The target is an SCP domain-containing protein from Hymenobacter.

Target sequence: MLKSLLLIGVLLFAVDAYSQRPSPAFKPACDLKRLNEEYAKLLYAKRRLVNPKAKLVVFDVAMLSNATLHNKAMDERDKLYHSDQAKSVELIGMSTEFINLQRDPKRIAEHIWTIFNSSFKGHCEAQEDGERYRIAISCSQKYFVVRMQPIPVMYGY

Starting minibinder sequence: MTFNDTTPVTYATKLAALDRLARLRKIRRANGSLTPAQKAQRRAALRFLRQRAGIHYDYKGKDKEGSDDD

Structure prediction before any mutation:
């Protein structure tokens, strides 16, 4: 009797320890460095068509790290929602098409641009705004996050 | 093409719905409004994308023209 209760307790502890495995790592839809390079090139090219004074679009690695944390949060909750980050324009979405784009950063960048270009919300205007040239884009198998901001004037960078 | 409950869900129809919306956005920007027929086309394409194609998006920042719920 007592030995059976101890065995049950050990099994319950083992199950609990097993259940506390780390959360799955973030699974990007493609190489994120390449995605940011392709999206930045695409965004600049598109902006230049309507604004010859559009600034060169610059991929910001720190912004990417932060955008990826939010992308991961949306994956974990399986929910499309905006972060609490107040200082940057944030464009978010989801698509079931990424599986069919075979991890190709250029095709994924074009797909995301096309989705935002279709919008009657502020997405298209944000993609056209040549003053928001610092960008980051993160993309999981389902969710994507784009953030854009100008360089802070107060610090000269 | 018409976007309704019988429209196949393929890469081509997803792109066609996105293109329809982009063209309607340009029309609204140029004309200030859409006709009733154009509004119906927009609603059908949006419904197709959201309900059948699994494509959703949202924006945080400066307010924009209109809303997706039109």
């Amino acid at each position: 009797m007592l030995k059976s209760l101890l065995l049950i307790g050990v099994l319950l502890f083992a199950v609990d320890a097993y259940s506390q495995r780390p959360s799955p790592a973030f699974k990007p839809a493609c190489d994120l460095k390449r995605l940011n390079e392709e999206y930045a090139k695409l965004l600049y090219a598109k902006r230049r068509l309507v604004n010859p004074k559009a600034k060169l679009v610059v991929f910001d690695v720190a912004m990417l790290s932060n955008a990826t944390l939010h992308n991961k949060a949306m994956d974990e909750r399986d929910k499309l929602y905006h972060s609490d980050q107040a200082k940057s324009v944030e464009l978010i979405g989801m698509s079931t098409e990424f599986i069919n784009l075979q991890r190709d950063p250029k095709r994924i960048a074009e797909h995301i641009w096309t989705i935002f270009n279709s919008s009657f919300k502020g997405h298209c205007e944000a993609q056209e705004d040549g003053e928001r040239y610092r960008i980051a884009i993160s993309c999981s198998q389902k969710y994507f996050v784009v953030r854009m901001q100008p360089i802070p004037v107060m610090y000269g960078y | 093409m018409t976007f309704n409950d019988t429209t196949p869900v393929t890469y081509a129809t997803k792109l066609a719905a996105l293109d329809r919306l982009a063209r309607l956005r340009k029309i609204r920007r140029a004309n200030g409004s859409l006709t009733p027929a154009q509004k119906a086309q927009r609603r059908a394409a949006l419904r197709f994308l959201r309900q059948r194609a699994g494509i959703h998006y949202d924006y945080k920042g400066k307010d924009k023209e209109g809303s997706d719920d039109d």

All structures and binding effects here are predictions from computer-modelled interfaces, not measurements.

## Step 1: K60L

Q: In which direction is K60L predicted to shift affinity for the target?

A: Neither; affinity is likely unchanged. On the binder's strand, Lys60 hydrogen-bonds to the backbone of target Ser83 and Gln85. Leucine gives up those bonds but still rests against His82, adds a backbone hydrogen bond to it and keeps the backbone pairing with Glu90. The positive charge seems dispensable. The starting design remains the parent sequence, the best so far and the basis for the next replacement.

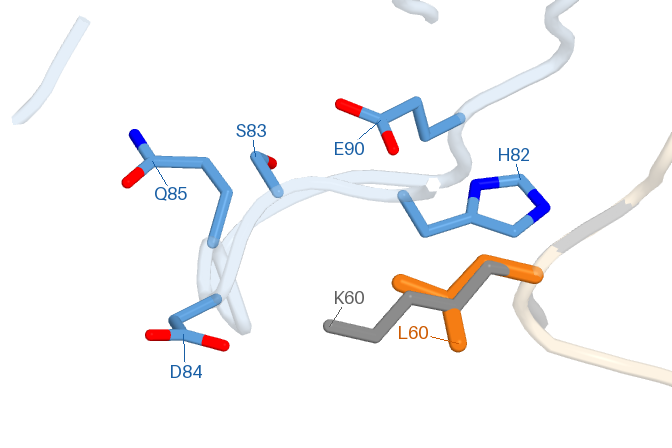
K60L near target His82, Ser83, Gln85 and Glu90, with the old side chain gray, the new one orange and target residues blue. The close-ups each come from a single predicted structure, whose polar contacts are dashed; the description keeps to bonds found in a majority of the models.

## Step 2: L21Y

Q: Is the L21Y variant predicted to bind more strongly or more weakly than the parent sequence?

A: Far more weakly. Leu21, in the binder's first helix, lies against target Ser118. With tyrosine there, the model finds no reliable binding arrangement. The ring may be too bulky for the space, and leucine stays.

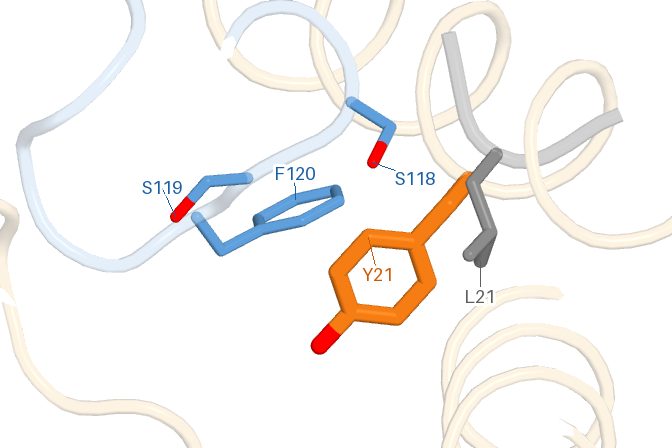
L21Y with target Ser118, Ser119 and Phe120.

## Step 3: G54L

Q: Would G54L be expected to help or hurt the interaction?

A: Neither, really. Gly54, in the loop before the binder's strand, makes a backbone hydrogen bond with target Thr96. Leucine touches Thr96 instead, and the binder's Ala53 also loses its bond to that residue. The new packing may offset the lost bonds. Glycine is kept.

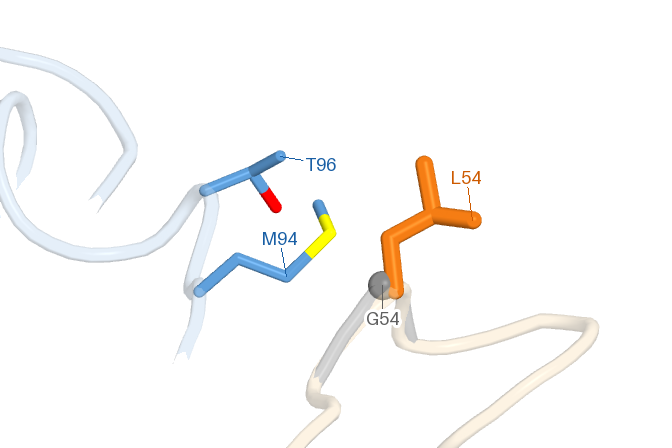
G54L beside target Met94 and Thr96.

## Step 4: D58Q

Q: What's the predicted binding verdict on D58Q?

A: Indifferent: no real change. The binder's strand residue Asp58 forms a salt bridge with target Lys121. Neutral glutamine loses it but reaches Leu80, while preserving the packing against His82 and Ile92 and the backbone bonds to Ile92 and His123. The salt bridge therefore looks replaceable, though the parent sequence keeps Asp58.

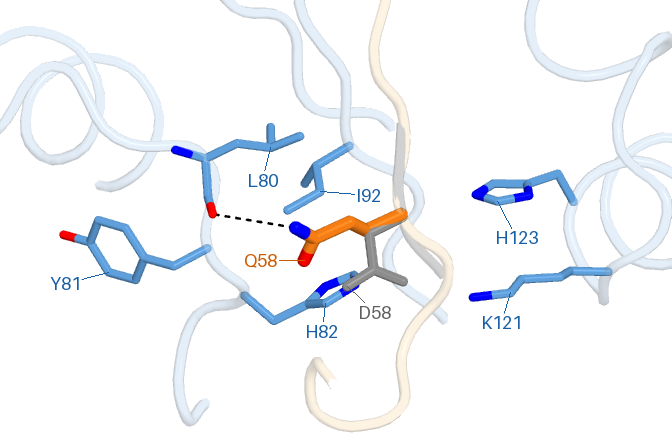
D58Q among target Leu80, His82, Ile92, Lys121 and His123.

## Step 5: R25K

Q: Which way should R25K move the computed affinity?

A: Neither way. From the binder's first helix, Arg25 hydrogen-bonds to target Asn117 and leans on Phe120 and Cys124. Lysine retains Phe120 and trades the rest for a hydrogen bond to the Ser119 backbone and a salt bridge with Glu125. Either long, positive side chain apparently finds partners here. Arginine stays.

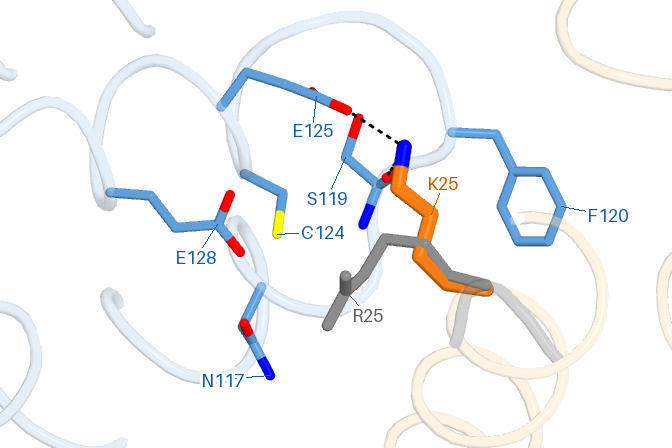
R25K with target Asn117, Ser119, Phe120, Cys124 and Glu125.

## Step 6: R42K

Q: Is the R42K variant a stronger or weaker binder in the model?

A: Stronger. Position 42, in the binder's second helix, sits against target Phe120 with either side chain, so its own contacts do not explain the gain. However, the binder's Leu21 now reaches Phe120 too. The slimmer lysine may let the helices settle more closely around that ring. R42K enters the parent sequence.

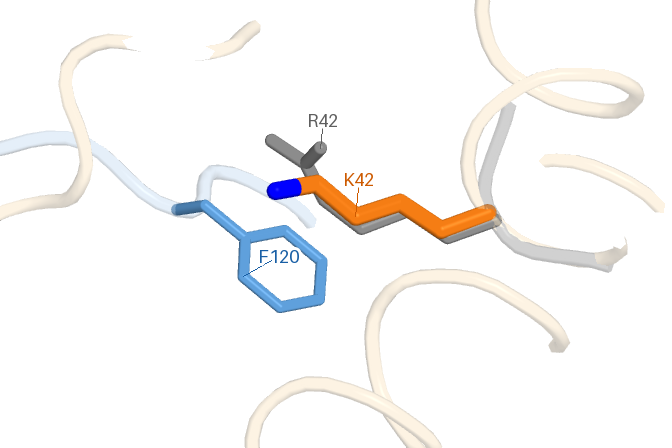
R42K next to target Phe120.

## Step 7: R28K

Q: Is R28K predicted to help or hurt?

A: It does neither. Arg28, in the binder's first helix, lies along target Phe120 and hydrogen-bonds to its backbone. Lysine keeps the packing without the bond, which suggests that the bond adds little. The replacement is not carried forward.

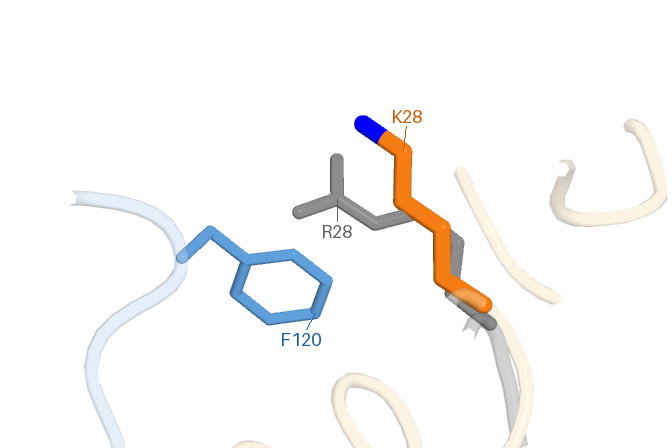
R28K next to target Phe120.

## Step 8: Y59I

Q: What verdict does the model give on Y59I?

A: Favorable: stronger predicted binding. On the binder's strand, Tyr59 touches target Val89, Gly122 and His123. Isoleucine contacts Val89, Leu91, Lys121 and His123, and keeps the backbone bonds to His82 and His123. A branched, nonpolar side chain may fit this partly hydrophobic patch better than a flat ring. The gain comes even though the binder's Gly54 loses its bond to Thr96. Y59I joins R42K in the parent sequence.

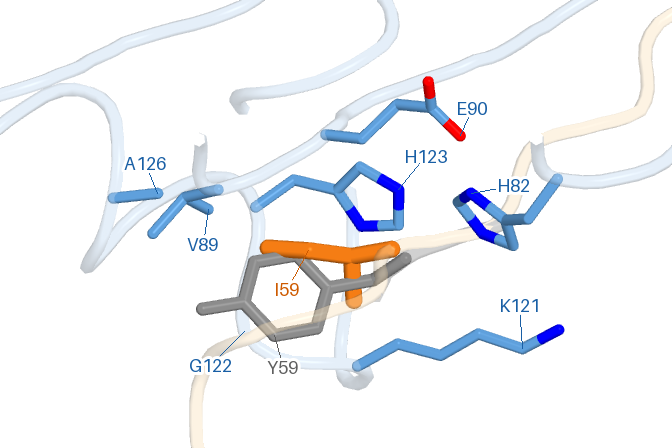
Y59I among target His82, Val89, Lys121, Gly122 and His123.

## Step 9: I59V

Q: In which direction does I59V shift predicted affinity?

A: Sharply downward. Valine is one carbon shorter than isoleucine. It keeps the backbone bonds and adds a contact with target Gly122, but no longer reaches Val89. Tyrosine and isoleucine both touch Val89, so valine probably leaves the patch underfilled. Ile59 stays.

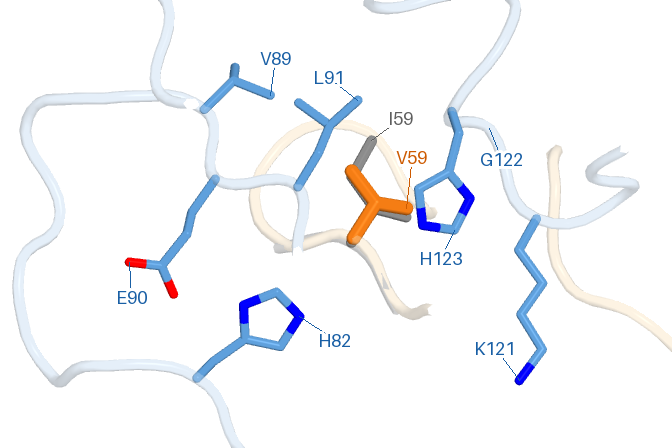
I59V with target Val89, Leu91, Lys121, Gly122 and His123.

## Step 10: K60I

Q: Should the K60I variant be stronger or weaker than the parent sequence?

A: Much weaker, by prediction. Like leucine, isoleucine touches target His82, bonds to it through the backbone and gives up the Ser83 bond. Unlike leucine, it also loses the backbone pairing with Glu90. Branching next to the backbone may disturb the strand's fit, and the return of the bond between binder Gly54 and target Thr96 does not compensate. Lysine is retained.

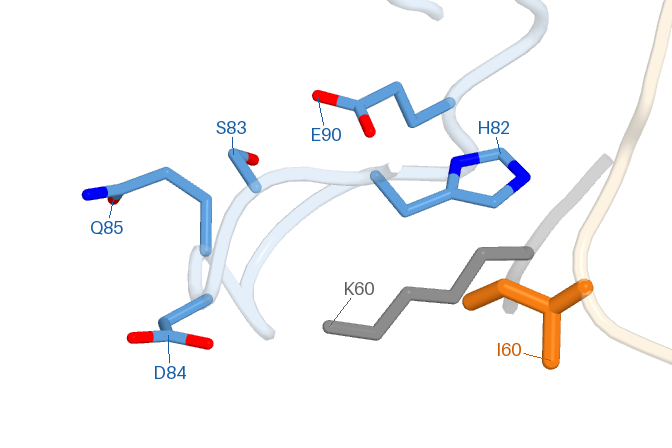
K60I near target His82, Ser83 and Glu90.

## Step 11: K60H

Q: Would K60H help or hurt the modelled interaction?

A: Hurt. Histidine loses lysine's bond to target Ser83, keeps the His82 packing and Glu90 pairing, and adds a backbone bond to His82. The tolerated leucine made these same contacts in an earlier parent sequence, so they do not explain the drop. A rigid ring may simply fit less well. Lys60 stays.

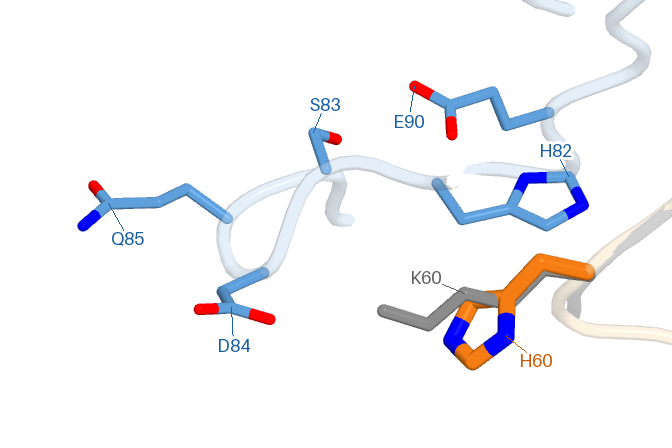
K60H near target His82, Ser83 and Glu90.

## Step 12: Y57L

Q: What's the computed binding verdict on Y57L?

A: Unfavorable: weaker binding. Tyr57 extends from the binder's strand to target Ile115, Phe116, Ser119 and His123. Leucine loses Ser119 while still touching the others. This site, lined partly by rings, probably prefers a broad aromatic side chain. The binder's Arg28 gains a bond to the Phe120 backbone, but the parent sequence keeps tyrosine.

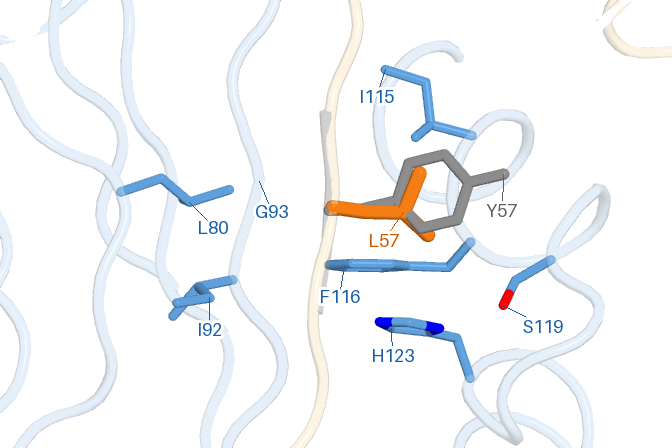
Y57L among target Ile115, Phe116, Ser119 and His123.

## Step 13: L21F

Q: Which way is L21F expected to move affinity?

A: Steeply downward. The binder's Leu21 now nestles against both Ser118 and Phe120 of the target, and with phenylalanine the complex cannot be modelled with confidence. Phenylalanine lacks tyrosine's hydroxyl yet fares as poorly, pointing to the ring's size or shape as the likely problem. Leucine remains.

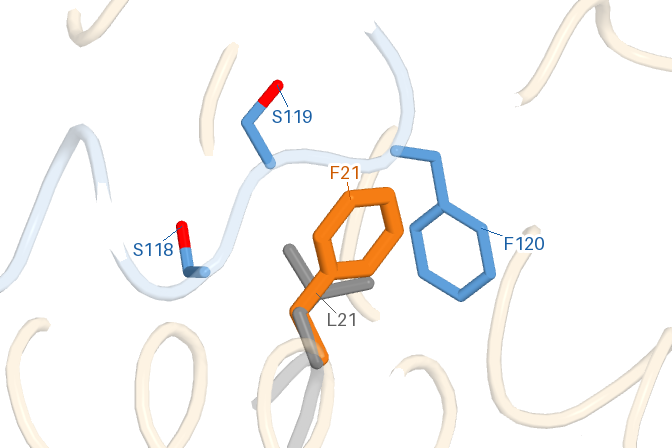
L21F with target Ser118, Ser119 and Phe120.

## Step 14: K62Y

Q: Does the K62Y variant come out as a stronger or weaker binder?

A: Stronger, in the prediction. Lys62, in the loop after the binder's strand, touches target Glu125 and forms a salt bridge with Asp129, but also sits near the positive Arg132. Tyrosine spreads across Val89, Glu125, Ala126, Asp129 and Arg132, and hydrogen-bonds to Asp129 and the Glu125 backbone. Broader packing and relief of charge repulsion plausibly outweigh losing the salt bridge and the backbone bond from binder Ile59 to His123. K62Y is added to the parent sequence.

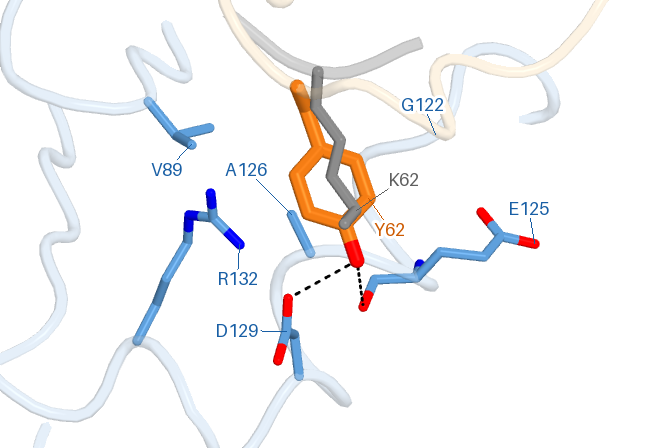
K62Y with target Val89, Glu125, Ala126, Asp129 and Arg132.

## Step 15: I59V

Q: With Tyr62 in place, is I59V expected to help or hurt?

A: Hurt, and badly. Valine restores the backbone bond to target His123 but again falls short of Val89, and the binder's Asp58 loses its salt bridge with Lys121. The same large drop in both backgrounds supports the idea that this position needs more reach than valine offers. Isoleucine is kept.

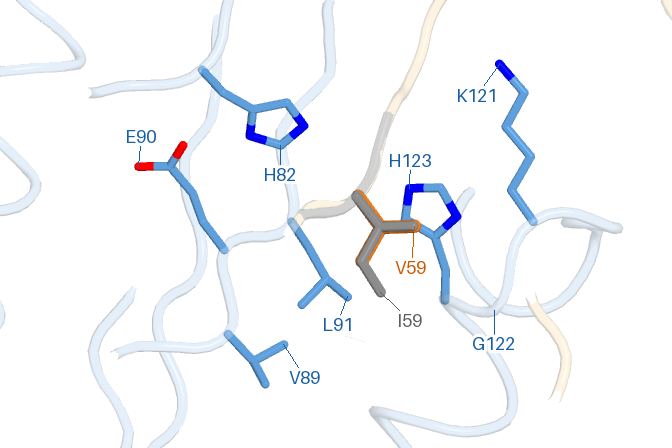
I59V with target His82, Val89, Leu91, Lys121 and His123.

## Step 16: Y62A

Q: How is Y62A judged for predicted binding?

A: Unfavorable: weaker binding. Alanine touches only target Val89, giving up tyrosine's hydrogen bonds and its coverage from Glu125 to Arg132, although binder Ile59 regains its bond to His123. Since alanine is also uncharged, tyrosine's value seems to go beyond removing the repulsion with Arg132. Tyr62 stays.

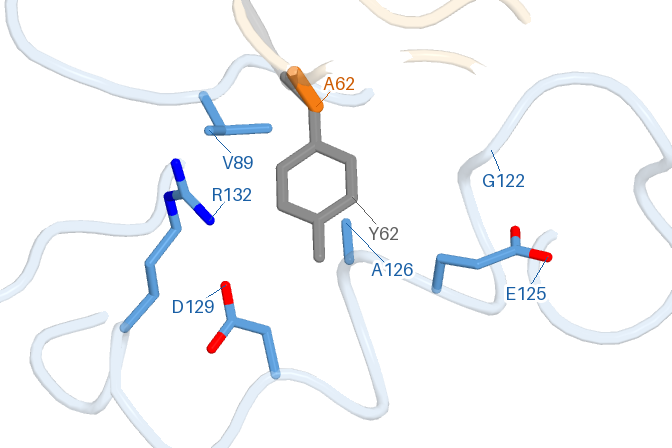
Y62A with target Val89, Glu125, Ala126, Asp129 and Arg132.

## Step 17: L24D

Q: In which direction does L24D send the computed affinity?

A: Far downward. Leu24, in the binder's first helix, presses against target Phe120, and the aspartate variant yields no trustworthy bound structure. A short, charged side chain is a poor partner for a nonpolar ring and may also weaken the helix. Leucine is retained.

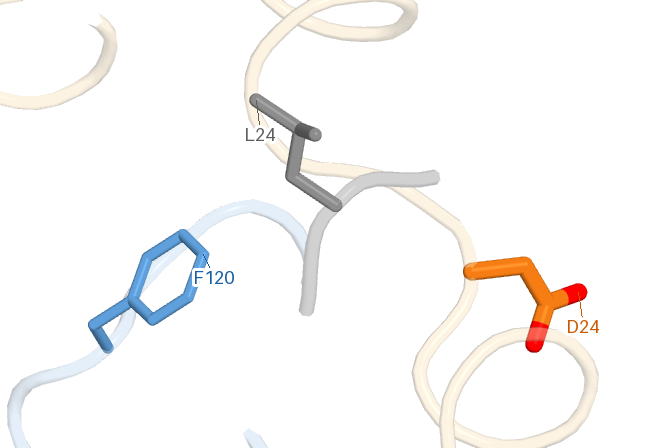
L24D, laid onto the parent sequence's pose, beside target Phe120.

## Step 18: G66K

Q: Is the G66K variant predicted to be stronger or weaker than the parent sequence?

A: Neither, about on par with it. Gly66, in the binder's tail, only grazes target Phe120, Lys121 and Gly122. Lysine rests against Glu125 without forming a salt bridge, and binder Asp68 comes to touch Phe120. These peripheral contacts seem to add little, and glycine stays.

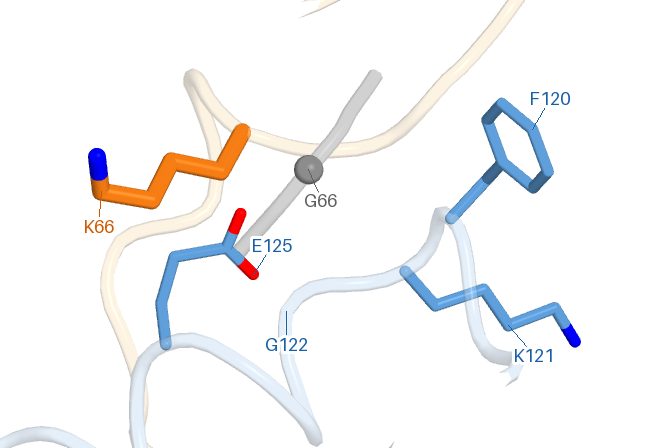
G66K near target Phe120, Lys121, Gly122 and Glu125.

## The resulting design

The best design carries R42K, Y59I and K62Y. It is predicted to bind far better than the starting design, and its interface is modelled with confidence.

Final sequence: MTFNDTTPVTYATKLAALDRLARLRKIRRANGSLTPAQKAQKRAALRFLRQRAGIHYDIKGYDKEGSDDD

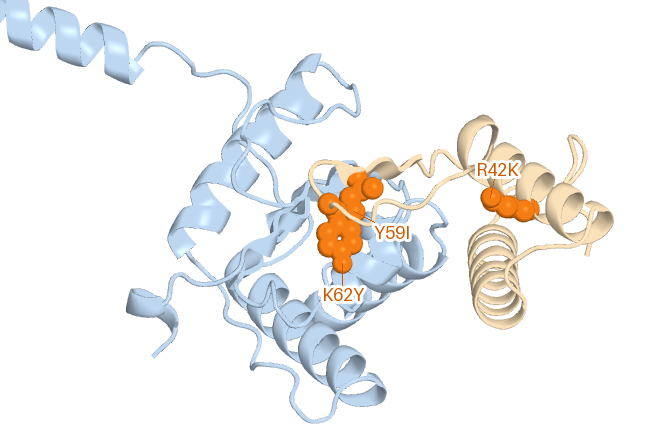
The whole final complex, with the target pale blue, the binder pale orange and the side chains that differ from the start as orange spheres.

## What the target wants

The predictions favor a close, largely nonpolar fit around target Phe120, supplied by binder Leu21, Leu24 and Leu34 and the long side chains at 25, 28 and 42. Lysine is preferred to arginine at 42, while either serves at 25 and 28. Aromatic rings at 21 and aspartate at 24 are best avoided.

They also favor a binder strand, from His56 to Lys60, whose backbone pairs with target Met94, Ile92 and Glu90. Along it, tyrosine beats leucine at 57, facing Ile115 and Phe116. Isoleucine suits 59, facing Val89 and Leu91, where valine appears too short. Position 58 accepts aspartate or glutamine, and 60 accepts lysine or leucine but not isoleucine or histidine. Just beyond, position 62 does best with tyrosine, which covers the surface from Glu125 to Arg132 and hydrogen-bonds to Asp129.

Binder Tyr11, Lys14 and Leu18 extend the modelled interface to target Glu97, Leu101 and Ile115, and Arg29 forms salt bridges with Glu125 and Glu128, but these positions remain untested. Among those tested, the predictions generally favor a side chain shaped to its site over any particular salt bridge.